The target is a GNAT family N-acetyltransferase from Streptomyces, and the sequence used here may represent just one domain of it. Its binding site is formed mainly by β-strands, with neighbouring loops and helices, and mixes hydrophobic, polar and charged residues.

Target sequence: MILAFKPQEDGDQLAAAAVHALDSDDDPEGPRVRVLMRYAVDLRFQGKELSHSVRTSQYILDAVVNDIETRHEPNEVVHLLAQVAPENTASVKCLERYGLTNKGIDHEGMHRYSGRIL

Starting 73-residue minibinder: RPPLPPLPPDEPRVYTDEYGRVVDSVVRRRLPDGSTLQDFTLRSGNRLQVLLDRDGRLSQVFRNGRQLRFQFN

All structures and binding effects described here were predicted by computation, and none was measured.

At the start, the binder's first strand formed backbone hydrogen bonds with target M1 and L3, while its C-terminal segment paired with target Y39, V41 and L43. Each round tested replacements on the best design so far and was judged against it.

## Round 1: R63G

R63G made predicted binding much weaker. Binder R63, in the fifth strand, had formed a salt bridge with target D12, and the glycine variant could not be placed reliably on the target. Losing that charge pair was a likely cause, although glycine's flexibility may also have destabilized the strand. The starting design was retained.

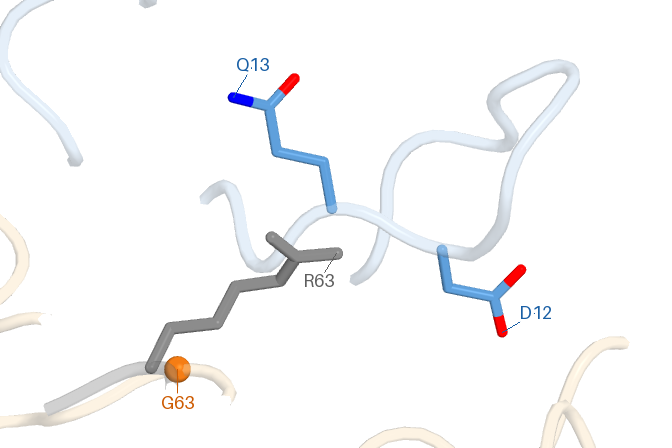
R63G near target D12 and Q13, with the old side chain gray, the new one orange and target residues blue. Throughout, dashed lines are the polar contacts of just the one model drawn; the discussion ignores those that don't recur across predictions.

## Round 2: P2W+E18L

With P2W+E18L, the modelled interface deteriorated. Binder position 2, in the N-terminal loop, had no consistent target contact as either proline or tryptophan. Binder E18, another loop residue, had rested against target P7, and leucine lost that contact. Packing on target M1 also passed from binder L52 to F40. Neither new hydrophobic side chain found a partner, which may explain the decline, and both were discarded.

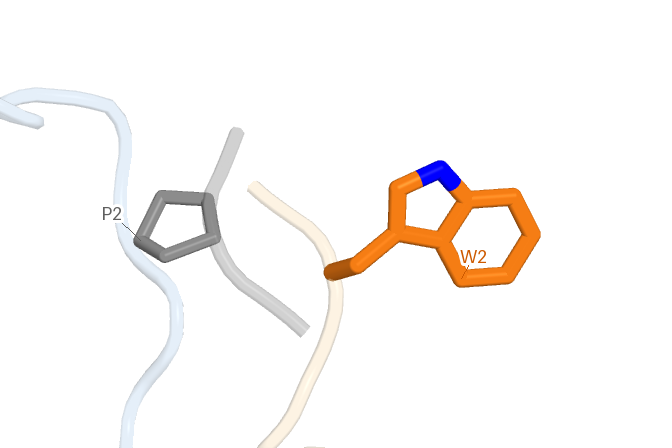
P2W, with the old binder laid onto the new pose and no target residue close enough to draw.

## Round 3: R57D

R57D left predicted affinity about the same. Binder loop residue R57 had touched target M37 and R38, putting like charges close together. Aspartate removed that repulsion and still touched M37, but formed no salt bridge with R38. Binder L58 also lost its packing on target R38, and binder N73 its hydrogen bond to the target Q83 backbone. These effects may have cancelled, and the replacement was not kept.

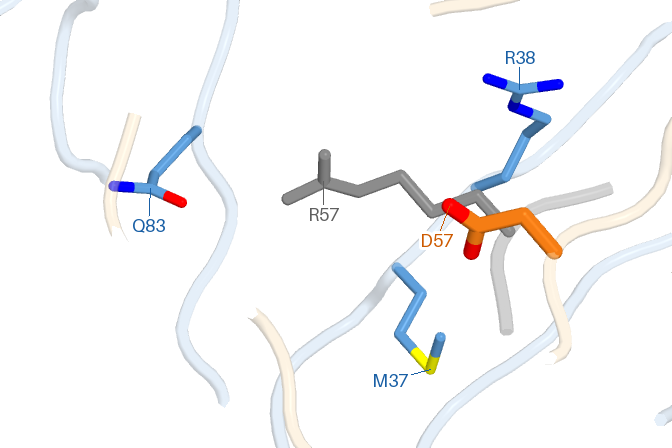
R57D with target M37, R38 and Q83.

## Round 4: R13Q+F70M

R13Q+F70M outperformed the starting design in silico. In the first strand, binder R13 had formed a salt bridge with target D67 but also lay near the positive target R71. Glutamine gave up both, along with backbone pairing to target L3, and contacted only target M1. Nearby, binder E11 gained salt bridges to target R34 and R71, and binder P12 a backbone hydrogen bond to target R71.

In the sixth strand, binder M70 kept phenylalanine's packing on target A40, V41 and D42 but no longer reached L14. Relieved repulsion or methionine's flexible fit could have helped, but neither replacement was tested alone. Both were carried forward.

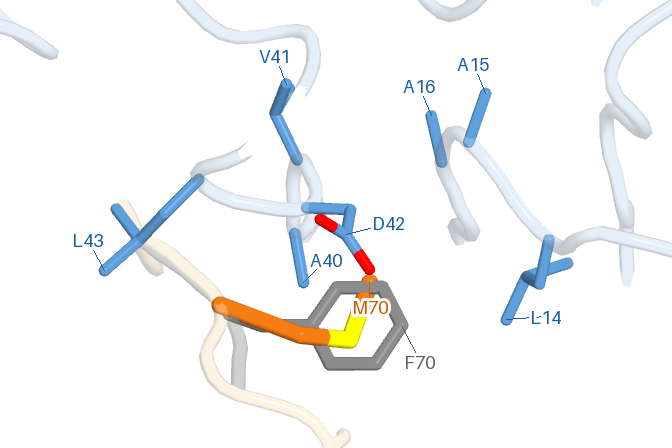
F70M among target L14, A40, V41 and D42.

## Round 5: L48A+V50E

Predicted affinity decreased sharply with L48A+V50E. Both positions lie in the binder's fourth strand, where L48 had packed against target L3, F5 and L14, and V50 against target M1. The variant had no dependable binding pose. Alanine probably left a cavity while glutamate put a charge on a hydrophobic surface, though their separate costs were unknown. The pair was dropped.

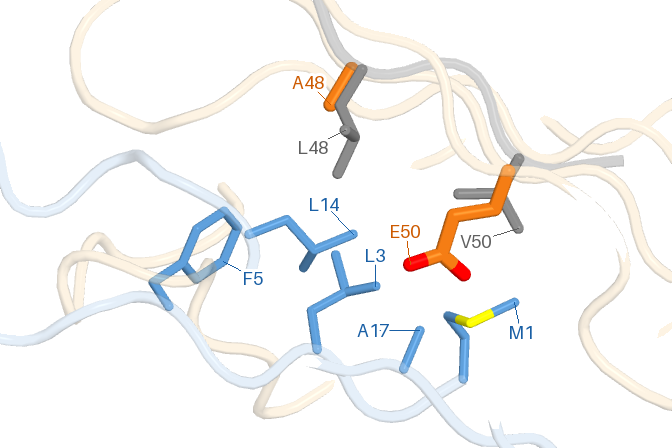
L48A+V50E, laid onto the earlier design's pose, with target M1, L3, F5 and L14.

## Round 6: Y19R

Y19R made no appreciable difference to predicted binding. Tyrosine in this binder loop had leaned on target P7. Arginine preserved that contact and added a hydrogen bond to the P7 backbone. The bond brought no evident benefit, perhaps because water competes well for such partners at an interface edge. Tyrosine stayed.

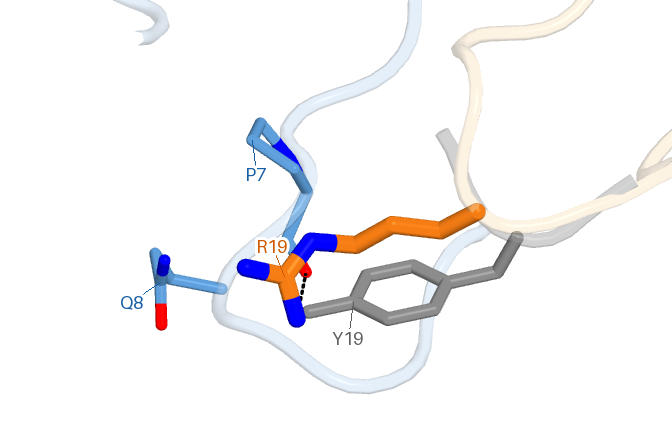
Y19R beside target P7 and Q8.

## Round 7: L7Q+D53E

The modelled interface was neither better nor worse with L7Q+D53E. Binder L7 had packed on target V19, whereas glutamine only grazed target H20, A21 and R71. Binder D53 had no consistent partner, and the longer glutamate just brushed target R38. Binder Q13 and Q38 also lost contact with target M1. Both replaced loop positions appeared peripheral, and neither change was adopted.

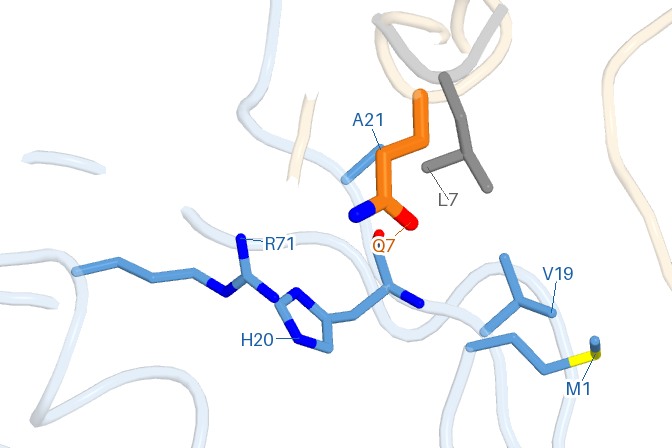
L7Q with target V19, H20, A21 and R71.

## Round 8: R1L+L4I+Y19H+R69D

R1L+L4I+Y19H+R69D performed much like the best design so far in silico. Binder position 1 lost its contact with target E108 and its unfavorable proximity to target R38, while position 4 left target M37. Binder H19 packed on target P7 as tyrosine had.

Despite the charge reversal, binder D69 retained both packing and backbone hydrogen bonding with target L43. Main-chain bonds can survive very different side chains, which probably explains this tolerance. The set was not kept.

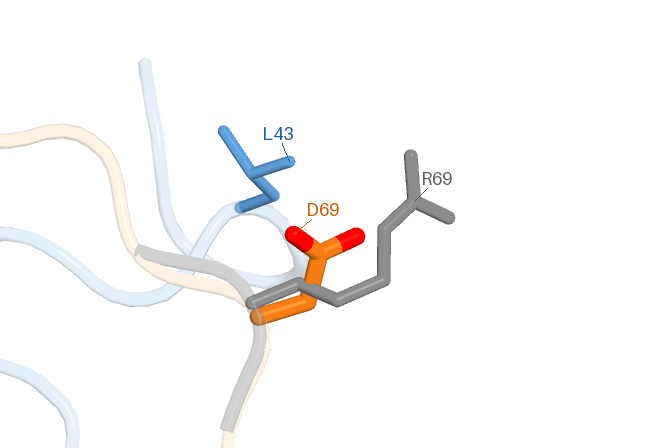
R69D next to target L43.

## Round 9: E11A+Q13F+D53N+R63A

E11A+Q13F+D53N+R63A greatly weakened predicted binding. Binder E11 had formed salt bridges with target R34 and R71, and binder R63 with target D12, none of which alanine can make. Binder Q13 had contacted target M1, while D53 had no regular partner. No convincing pose emerged, and the variant was set aside. The result fitted the suspected importance of binder R63 from round 1, but the other replacements could have contributed.

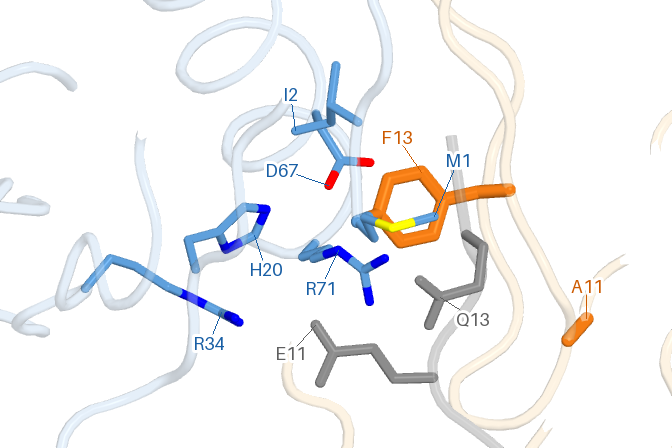
Q13F and E11A with target M1, R34, D67 and R71.

## Round 10: Q71R

Q71R increased predicted affinity. In the binder's sixth strand, glutamine had paired with the target V41 backbone, packed on target Q46 and hydrogen-bonded to target N88. Arginine kept the pairing and packing, exchanged the N88 bond for bonds to target Q46 and S91, and reached target A90.

Its length and hydrogen-bond donors apparently suited this polar patch, even though binder F72 lost its backbone bond to target S91. This variant became the best design so far.

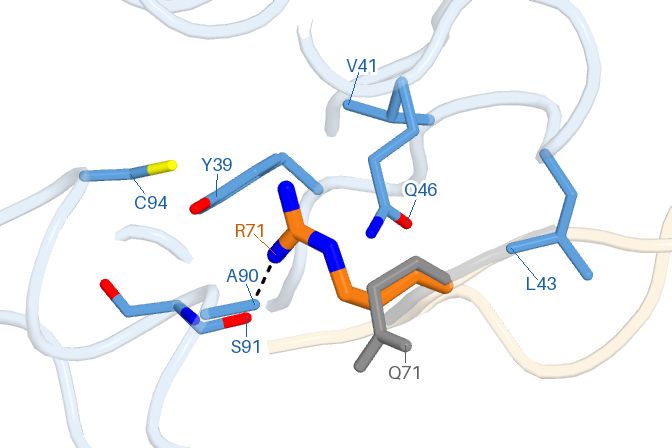
Q71R with target V41, Q46, A90 and S91.

## Round 11: L58Y

The modelled interface deteriorated severely with L58Y. Leucine in this binder loop had packed on target A17 while its backbone hydrogen-bonded to target R38. With tyrosine, the binder's placement became uncertain. The larger, rigid ring may not have fitted close to those target strands, and leucine was retained.

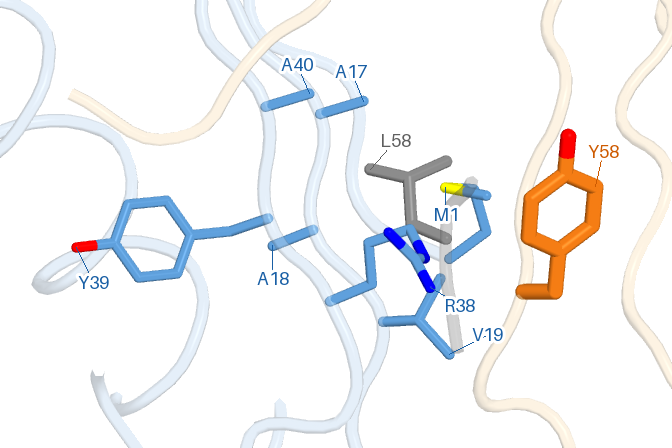
L58Y among target A17, A18, V19 and R38.

## Round 12: P3R+P9D+Q38Y+V61F

Predicted binding was stronger with P3R+P9D+Q38Y+V61F. Binder loop positions 3 and 9 lacked consistent target contacts before and after, and binder Y38, in the third strand, packed on target M1 as glutamine had. In the fifth strand, binder V61 had scarcely reached target L14, but phenylalanine packed against L14, A17 and A40.

The pose shifted, bringing binder L58 onto target A18 and V19, while binder E11 lost its salt bridge to target R34. Filling hydrophobic space above the small target alanines was a plausible source of the gain, though V61F was never isolated. All four replacements were carried forward.

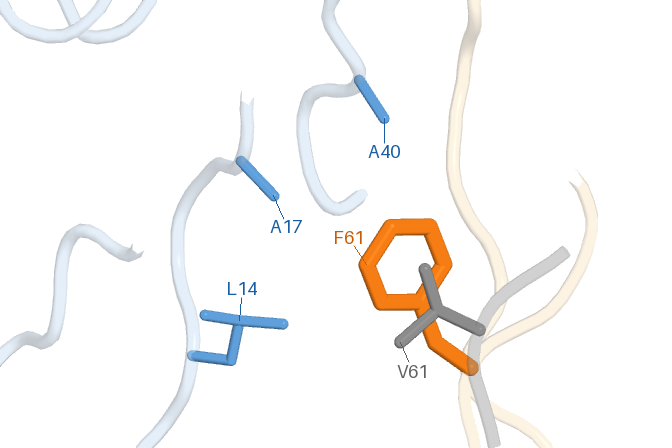
V61F with target L14, A17 and A40.

## Round 13: L7H

L7H left predicted affinity essentially unchanged. Binder L7 by then made only glancing contact with target Y59, and histidine had no lasting contact. The pose moved, with the binder's N-terminal loop picking up target V19, D23 and D25 as binder Y15 lost packing on target L3. This loop seemed able to settle in several comparable ways. Leucine stayed.

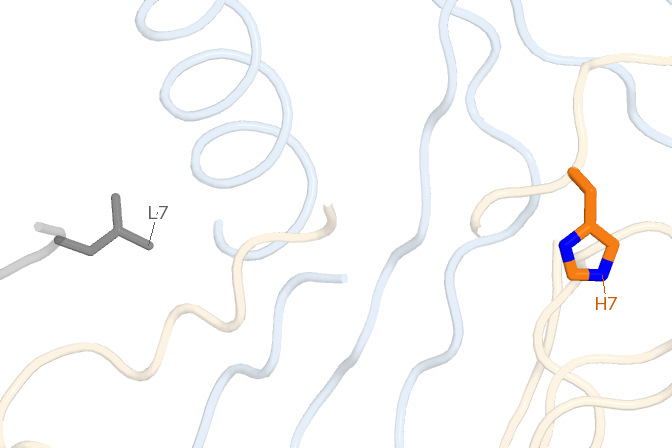
L7H, with the old binder laid onto the new pose and no target residue near enough to show.

## Round 14: L58V+L68Y+R69A+M70L

L58V+L68Y+R69A+M70L underperformed by a wide margin in silico. Binder L58 had packed on target A17, A18, V19, R38 and Y39, and binder L68 on target L14. Binder R69 had paired with target L43, and binder M70 had covered target A40, V41 and D42.

The variant yielded no trustworthy pose and was dropped. Reshaping several closely packed side chains probably spoiled the fit, but no single replacement could be blamed.

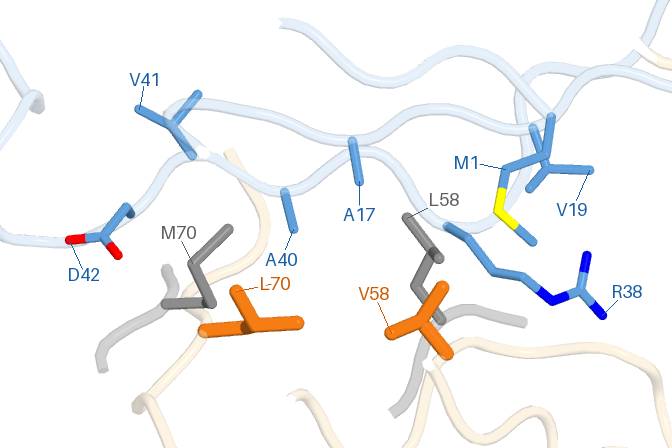
L58V and M70L with target A17, V19, R38, A40, V41 and D42.

## Round 15: L48S

With L48S, predicted affinity decreased steeply. Binder L48 had spanned target F5 and L14, whereas the small, polar serine touched only F5. Binder L42 and S44 also lost contact with target D12, and new hydrogen bonds from binder R63 to the target D10 and D12 backbones did not compensate. Together with round 5, this suggested that the position needed hydrophobic bulk. Leucine was kept.

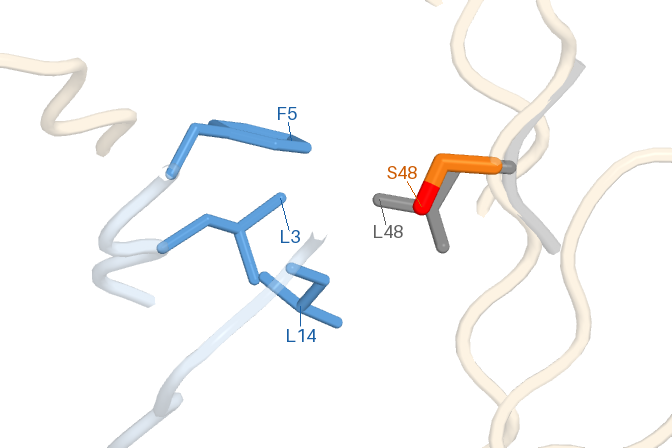
L48S with target L3, F5 and L14.

## Round 16: V22M+M70Y

V22M+M70Y produced far weaker predicted binding. Methionine at binder loop position 22 kept valine's contacts with target F5 and D12. Binder Y70 still covered target A40, V41 and D42, and added packing and a hydrogen bond to target L14 and its backbone. However, the pose shifted and binder L68 lost L14. Crowding was possible, but these contacts did not explain so large a decline. Neither replacement was kept.

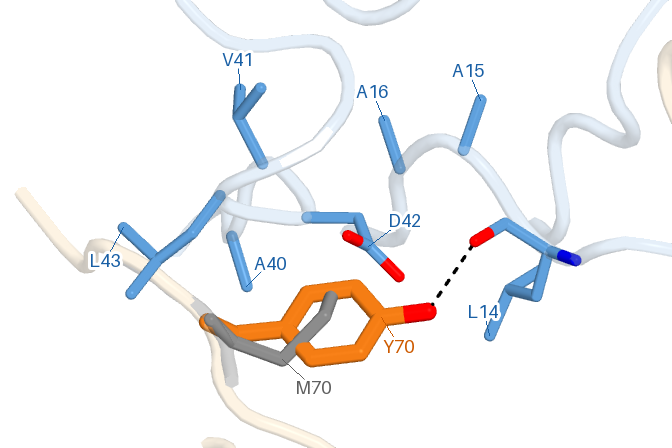
M70Y among target L14, A40, V41 and D42.

## The resulting design

The best design overall came from round 12 and carried P3R+P9D+R13Q+Q38Y+V61F+M70 in place of F70, together with Q71R. It far outperformed the starting design in silico, and its interface was predicted with confidence.

Final sequence: RPRLPPLPDDEPQVYTDEYGRVVDSVVRRRLPDGSTLYDFTLRSGNRLQVLLDRDGRLSQFFRNGRQLRMRFN

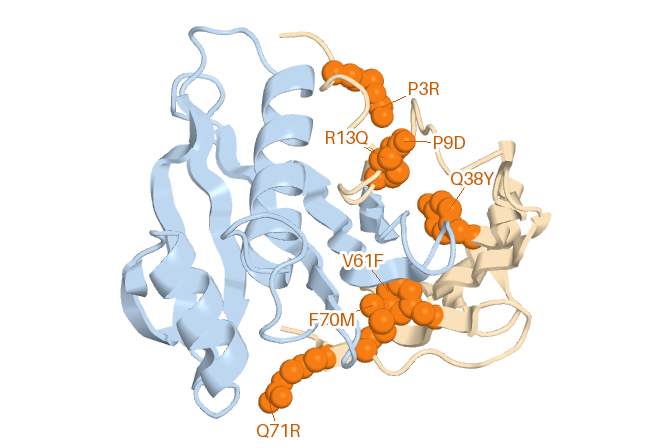
The final complex, with the target pale blue, the binder pale orange and side chains differing from the start as orange spheres.

## What this target wants from a binder

The predictions favor backbone pairing at both ends of the site: binder Q13 and Y15 with target F5 and L3, and binder R69, R71 and N73 with target L43, V41 and Y39. Between them, they favor well-fitted hydrophobic side chains, particularly binder L48 against target F5 and L14, and binder L58 against target A17 to V19. Binder V50 on target M1, F61 over target L14, A17 and A40, and M70 over target A40 to D42 belong to the preferred surface too, though their support comes from combined replacements.

Among polar residues, the predictions favor arginine at binder position 63, opposite target D12, and at binder position 71, beside target Q46. They argue against removing R63, putting a small or polar residue at position 48, or placing tyrosine at position 58. Binder positions 7, 19, 57 and 69 tolerated the side chains tried, with no predicted gain.